# A nanobody on phosphatidylethanolamine-binding protein: reading an interface change by change

## The starting interface

The target is phosphatidylethanolamine-binding protein, and the binder is a nanobody of 126 residues, numbered sequentially along the chain shown.

Target sequence: MPLTLSSPAFHHNEEIPQKYTCEGTEVSPPLDVSNPPEGTKSFALIVDDPDAPDPKAPKMTWIHWVFYNLPVNVSTIPEKSAAAPAGSLPGLNSWKKIGYGGPCPPIGQHRYFHKLYALDILLPDLKNPGKEKLLDAMKGHILEEATLIGLYQKRKH

Starting binder sequence: QVQLQESGGGLVQAGGSLRLSCAASGNTSNIYEMGWYRQAPGKERELVASITSDGSTDYADSVKGRFTISRDNAKNTVYLQMNSLKPEDTAVYYCAADLLVYPDDGDFPGYYTRYWGQGTQVTVSS

Predicted complex (target, then binder):
Amino acid sequence: MPLTLSSPAFHHNEEIPQKYTCEGTEVSPPLDVSNPPEGTKSFALIVDDPDAPDPKAPKMTWIHWVFYNLPVNVSTIPEKSAAAPAGSLPGLNSWKKIGYGGPCPPIGQHRYFHKLYALDILLPDLKNPGKEKLLDAMKGHILEEATLIGLYQKRKH
Amino acid sequence: QVQLQESGGGLVQAGGSLRLSCAASGNTSNIYEMGWYRQAPGKERELVASITSDGSTDYADSVKGRFTISRDNAKNTVYLQMNSLKPEDTAVYYCAADLLVYPDDGDFPGYYTRYWGQGTQVTVSS
């Protein structure tokens, strides 16, 4: 069984409920981790949106959530996980803050990639790393990765 | 940081009027759009009306012709004039502001940050 990232709140390629977006309370969504490969010592998560500002003319990837060193015994990440789930260390999003920032797409429907990495090490404290610093630190240590994609478009008439 | 303060809610008879105000304070220079959302018990928040910094407006179909959004740029304040109120307009009304966020390596807006007020209750009795 492959490493799987899922959510009780939305299915893969389906809309993210408003609760987890800038149009709602903007708390982090609940996530479930299953089937970690043998040898997993920790997990990391990067949530990003490659469709910014407009999916018809994307210019950048916007980073929504970064955390690492999630303990291997964690199978459930509750909603409202503050800067990072208990036992893990946070990183910086594209708003230059630690923790979760919800979907708030400027134009059109965007894709939100929740990428989970199973690592064969515990990383040292990287001191609130951005996505690229975390990816560099994980290089050579990724056993498996899983992706959950949510969709969101702001309500307008 | 931006803070939003709503005022003007209350109890009103069907057919009556109310005027909501939302004053923005703090670092308001990048506010692109302000608006009003409402949330009735057991329902999701829905957009009621919004106004951009250049004056363009958007209204939910259920309020067109009855509600008017306006702004006072000097005071960083938006208003919602609600006329011909109906019991189905009963909700908590929230002010929202979207601020433009520019990436460090670009001079284009990349994304928004959304701020909310604490909400003001509007109750329309029959």

Most of the modelled contact comes from the binder's long CDR3. Near its middle, Y111 hydrogen-bonds to the target's D49, H64 and Y112 and packs among W62, H64, W95 and neighbouring residues. Around it, V101 packs on the target's W62, P103 on M60, and F108 on K59 and M60. Two acids pair with target lysines: D98 with K154 and D104 with K96. R114 packs on C22 but sits near K154, a like charge. The framework helps at the edge, where Y37 hydrogen-bonds to the target's E23 and L47 packs on H157.

No experiment has checked any of this: the structures and the outcomes alike are computed.

Each variant below is built on the current lead, the best design so far, and compared with it.

## CDR3 around W62 and W95

The first variant is Y112T, in CDR3. It is predicted to bind more tightly than the starting design and becomes the current lead. The old Y112 packs on the target's P106, and its backbone hydrogen-bonds to W95. T112 still packs on P106, while its side chain hydrogen-bonds to K154 and to the backbone of C104. A small polar side chain probably suits this mixed spot, although Y37 and R45 lose their hydrogen bonds to the target's E23 and Q18.

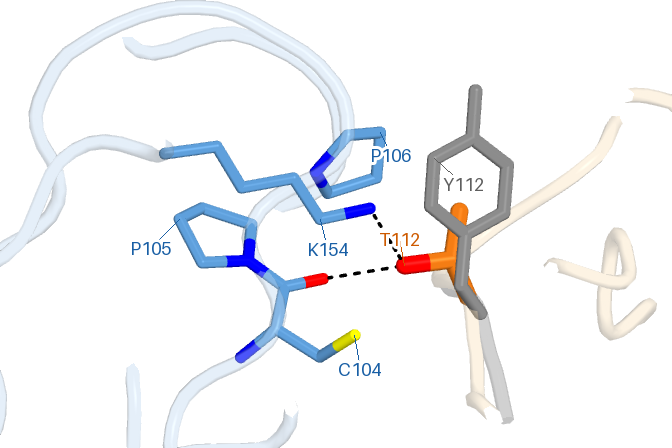
Close-up of Y112T, with the old side chain gray, the new one orange, and the target's C104, P105, P106 and K154 blue. These views use one predicted model apiece and draw its polar contacts as dashes; only those that persist from model to model count as bonds in the text.

Next comes Y111F, at the centre of CDR3. The modelled interaction gets far weaker, and the lead stays as it is. In the lead, Y111 hydrogen-bonds to the target's D49, H64 and Y112 and to the backbone of C104, besides its broad packing. With F111 the model settles on no trustworthy arrangement, so the new contacts can't be read. Phenylalanine keeps the aromatic ring and lacks only the hydroxyl, which suggests that the hydroxyl matters here.

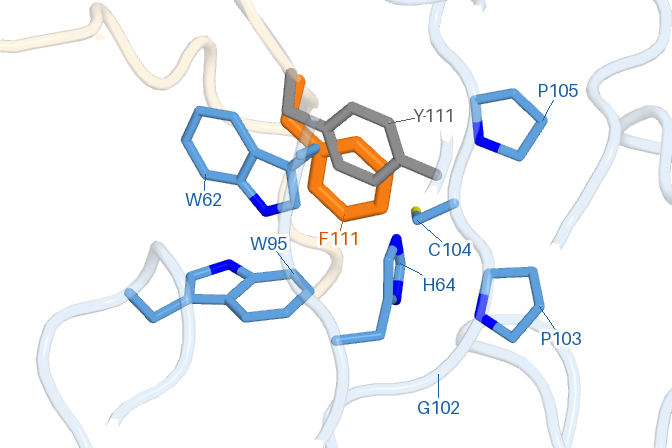
Close-up of Y111F beside the target's W62, H64, W95, G102, P103, C104 and P105.

One position earlier in CDR3, the variant G110A is predicted to bind more tightly, and it takes over as the current lead. G110 makes only marginal contact with the target; A110 packs on its M60 and W62. The likely gain is a small nonpolar group against a nonpolar surface. T113 also regains a hydrogen bond to the target's W95, while V101 gives up its packing there.

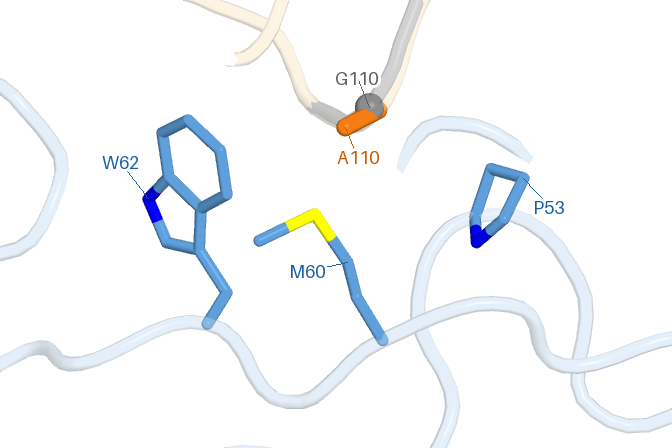
Close-up of G110A beside the target's P53, M60 and W62.

The following variant returns to the centre of the loop with Y111L. It is predicted to bind far more weakly and is not kept. The whole binder shifts on the target, and L111 merely grazes P106 where Y111 had its hydrogen bonds and wide packing. T112 and T113 also lose their hydrogen bonds to the target's W95. Leucine is nonpolar but has neither ring nor hydroxyl, so it probably can't replace either role of tyrosine.

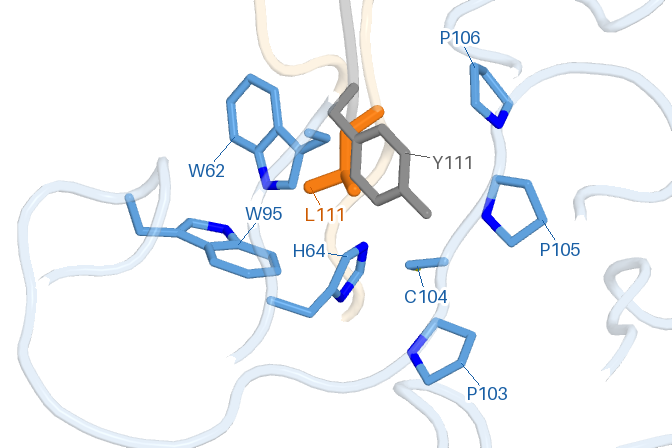
Close-up of Y111L beside the target's W62, H64, W95, P103, C104, P105 and P106.

P103G, also in CDR3, leaves the predicted binding about the same, so the lead does not change. P103 packs on the target's M60, whereas G103 has only slight contact with M60 and W62. Elsewhere V101 gains packing on the target's W95, and the backbone of T112 loses its hydrogen bond to that residue. These small gains and losses may roughly cancel.

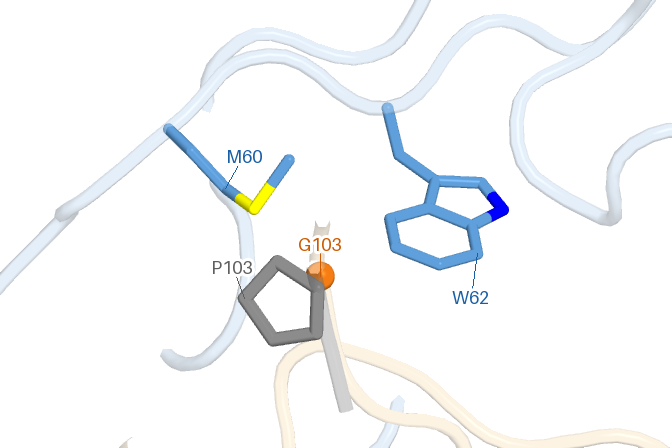
Close-up of P103G beside the target's M60 and W62.

## CDR2 beside R155 and K156

In CDR2, the variant S50G makes no real difference to the modelled interaction, and the lead stays in place. Neither S50 nor G50 holds a steady contact with the target, which fits the flat result.

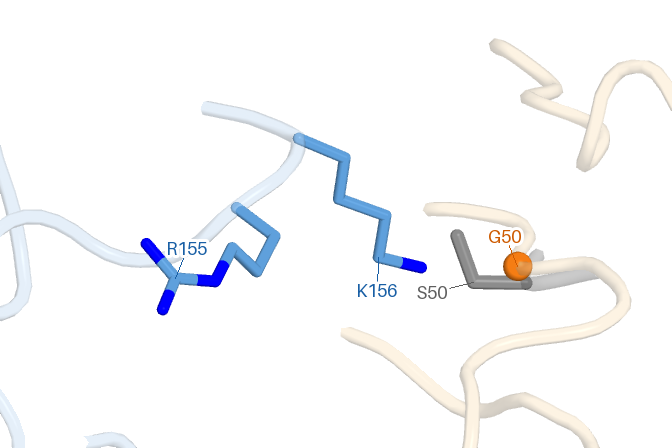
Close-up of S50G, with the target's R155 and K156 drawn.

## CDR1 and CDR3 together

This variant joins two changes, Y32Q in CDR1 and T113K in CDR3. The pair is predicted to bind more tightly and becomes the current lead. Y32 lies at the fringe, lightly touching the target's K154; Q32 touches P106 just as lightly. T113 hydrogen-bonds to the target's W95, while K113 packs on it, plausibly through the long carbon chain of lysine. D58 in CDR2 also gains packing on the target's H157. The two changes arrive together, so neither can claim the gain.

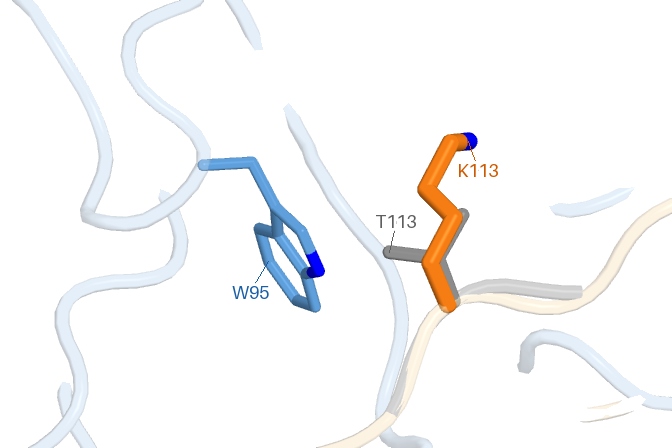
Close-up of T113K beside the target's W95.

Three CDR3 changes follow in one variant: L100A + D104E + T112Y, the last restoring the tyrosine of the starting design. The modelled interaction gets stronger again, and all three are carried forward. Residue 100 has no steady target contact before or after. E104 keeps the salt bridge to the target's K96, as expected from an acid of the same charge. T112 gives up its side-chain hydrogen bonds to K154 and the backbone of C104; Y112 packs on C104 and P106 and keeps the backbone hydrogen bond to W95. Meanwhile E33, in CDR1, gains a salt bridge with the target's K154. Which change helps remains open.

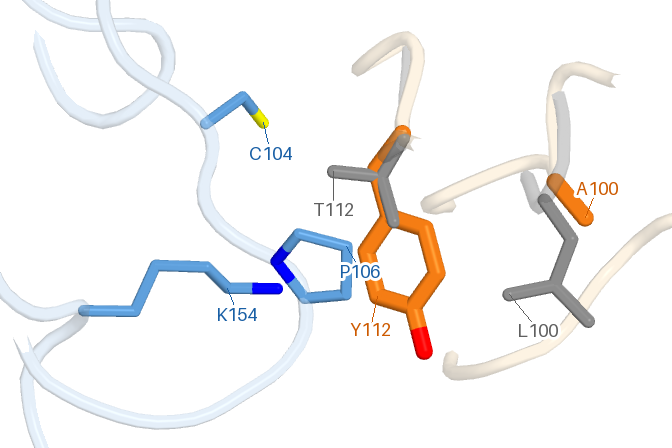
Close-up of T112Y and L100A, with the target's C104, P106 and K154 drawn.

## CDR3 between M60 and K154

D98N + A110V changes both ends of CDR3. It is predicted to bind far more weakly, and the lead stands. D98 forms a salt bridge with the target's K154, but the neutral N98 only brushes K154 and C104. V110 packs on P53 as well as on the M60 and W62 that A110 already covers, while F108 loses its packing on M60. The missing charge pair is a plausible cost, but the extra bulk at 110 comes with it, and this variant can't separate them.

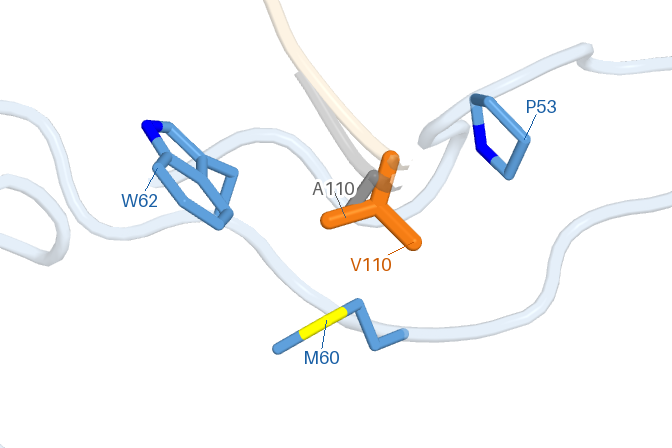
Close-up of A110V beside the target's P53, M60 and W62.

R114Y, near the end of CDR3, also makes the modelled interaction far weaker and is dropped. On paper the contacts look richer: R114 packs on the target's C22 and sits near the like-charged K154, whereas Y114 packs on C22, E23, C104 and K154. However, E33 loses its salt bridge with K154. That may be part of the cost, but the contacts do not fully explain so large a drop.

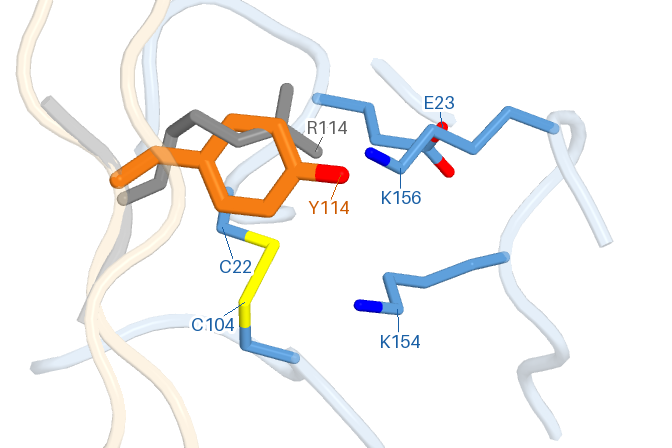
Close-up of R114Y beside the target's C22, E23, C104, K154 and K156.

The next variant makes three neighbouring CDR3 positions nonpolar or more so: A110I + Y111M + K113I. It is predicted to bind far more weakly, so none of them is kept. I110 spreads its packing to the target's A52 and P53, and I113 still packs on W95, as K113 does. M111 packs on W62, W95 and P106 but has none of the hydrogen bonds of Y111. P103 and F108 also lose their packing on M60. The missing hydrogen bonds fit the earlier results at 111, though the other two changes may contribute.

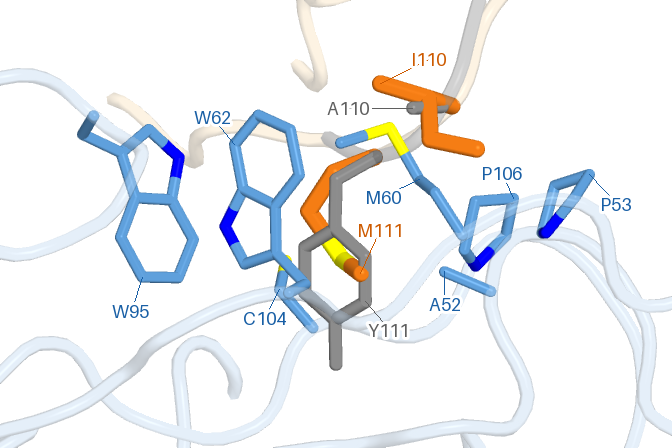
Close-up of Y111M and A110I beside the target's A52, P53, M60, W62, W95, C104 and P106.

## Acids and loops around the edge

E33I + D58E + D98E touches all three CDRs. The modelled interaction becomes far weaker, leaving the lead in place. E58 keeps the contacts of D58 with the target's K156 and H157, and E98 keeps the salt bridge to K154. I33, by contrast, packs on H157 and can't form the salt bridge that E33 makes with K154. The framework hydrogen bonds from Y37 to E23 and from R45 to Q18 disappear too. Losing an acid near K154 is one possible reason, but the three changes are not tested apart.

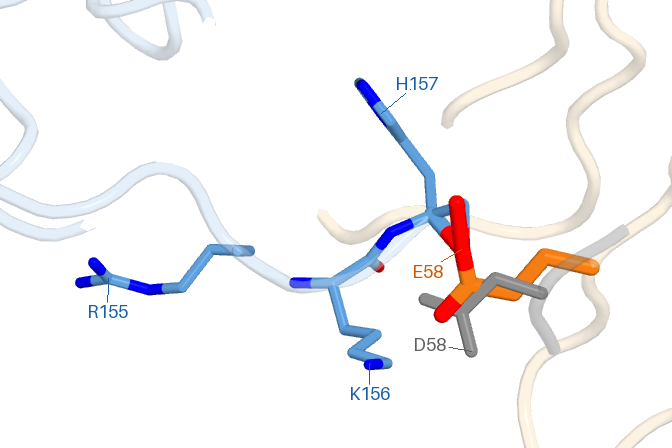
Close-up of D58E beside the target's R155, K156 and H157.

Y111W puts a larger aromatic side chain at the centre of CDR3. This variant, too, is predicted to bind far more weakly, and the lead keeps Y111. W111 packs on even more of the target, adding D49, P103, H110 and Y112, yet it makes none of the hydrogen bonds of Y111. The backbone of the binder's Y112 also loses its hydrogen bond to the target's W95. More packing apparently does not make up for the missing hydroxyl.

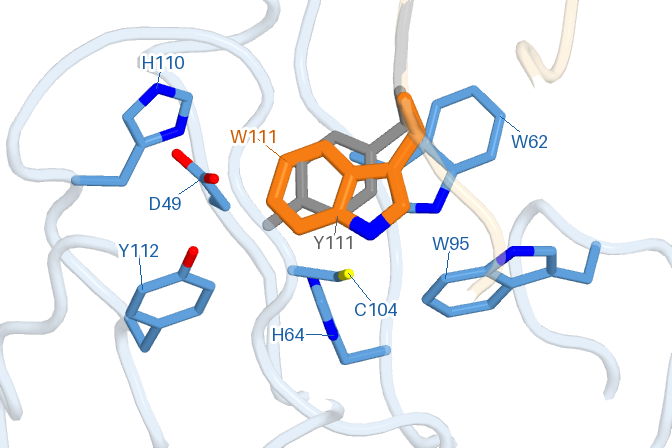
Close-up of Y111W beside the target's D49, W62, H64, W95, C104, H110 and Y112.

S29F + Q32Y + L99G combines two CDR1 changes with one in CDR3, and Q32Y restores the starting residue. It is predicted to bind more weakly, though the drop is smaller than the last one, and it is set aside. None of the three positions has a steady target contact before or after, so the contacts offer no explanation.

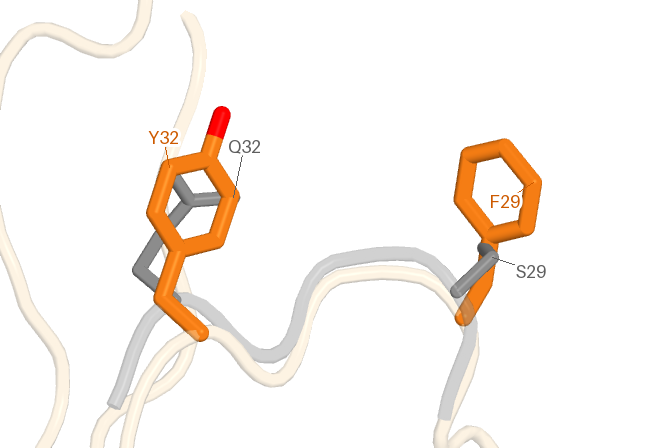
Close-up of S29F and Q32Y, with no target residue close enough to be drawn.

D58A + Y111D pairs a CDR2 change with one in CDR3. The predicted binding is far weaker, and neither change is adopted. A58 loses all of the contacts D58 makes with the target's K156 and H157. D111 still packs on W62 and W95, but it has no listed hydrogen bonds and brings a negative charge close to the target's D49. That repulsion probably hurts, although the loss at 58 may add to it.

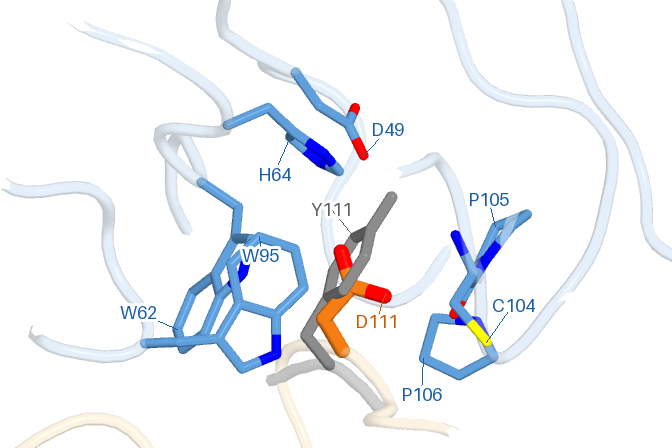
Close-up of Y111D beside the target's D49, W62, H64, W95, C104, P105 and P106.

The last variant is F108L, in CDR3. The modelled interaction gets weaker, and the lead remains. F108 packs on the target's K59 and M60; L108 holds no steady contact. The smaller side chain, without an aromatic ring, probably covers too little here.

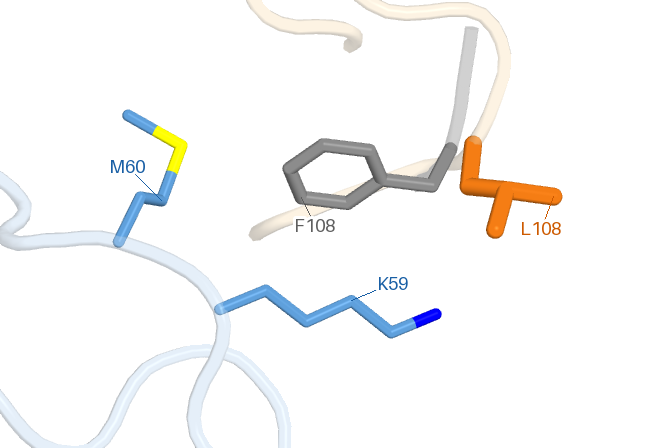
Close-up of F108L beside the target's K59 and M60.

## The finished interface

The best design is therefore the lead that L100A + D104E + T112Y established. It differs from the start by Y32Q, L100A, D104E, G110A and T113K, and is predicted to bind far more tightly.

Final binder sequence: QVQLQESGGGLVQAGGSLRLSCAASGNTSNIQEMGWYRQAPGKERELVASITSDGSTDYADSVKGRFTISRDNAKNTVYLQMNSLKPEDTAVYYCAADLAVYPEDGDFPAYYKRYWGQGTQVTVSS

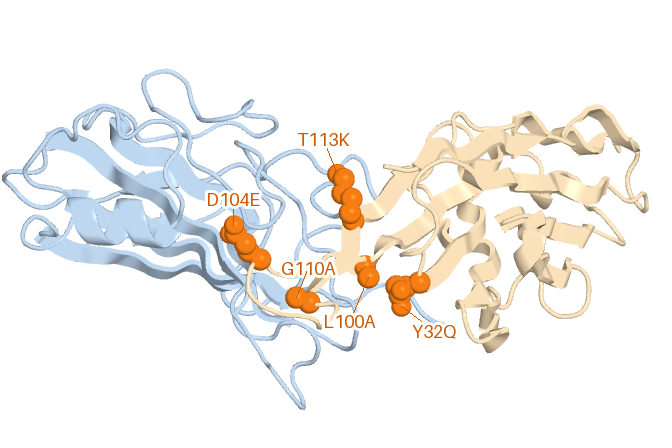
The whole final complex, target pale blue and binder pale orange, with the side chains that differ from the start as orange spheres.

## What this target wants from a binder

The predictions favor a CDR3 built around tyrosine at 111, which both packs between the target's W62 and W95 and hydrogen-bonds to D49, H64 and Y112. Phenylalanine, leucine and tryptophan each fail there alone in the model, and methionine and aspartate fail in combinations. Ring, size or polarity by itself does not seem to be enough.

Beside it, alanine at 110 is favored over glycine against M60 and W62. Valine and isoleucine appear only in weakened combinations, so bulk there is a risk rather than a settled fault. At 108, phenylalanine is favored over leucine against K59 and M60.

The target's lysines favor acids: D98 and E33 facing K154, and aspartate or glutamate at 104 facing K96. The evidence at 98 and 33 comes only from combined changes. R114 is best left alone, even though its contacts don't show why tyrosine is so costly.

Other positions are less certain. Lysine at 113 and glutamine at 32 arrive together in a stronger variant. At 112, threonine is favored in the starting design, yet tyrosine returns within a later gain. Positions 50 and 103 appear tolerant of glycine. Above all, the predictions warn against trading the hydrogen bonds of Y111 for more packing.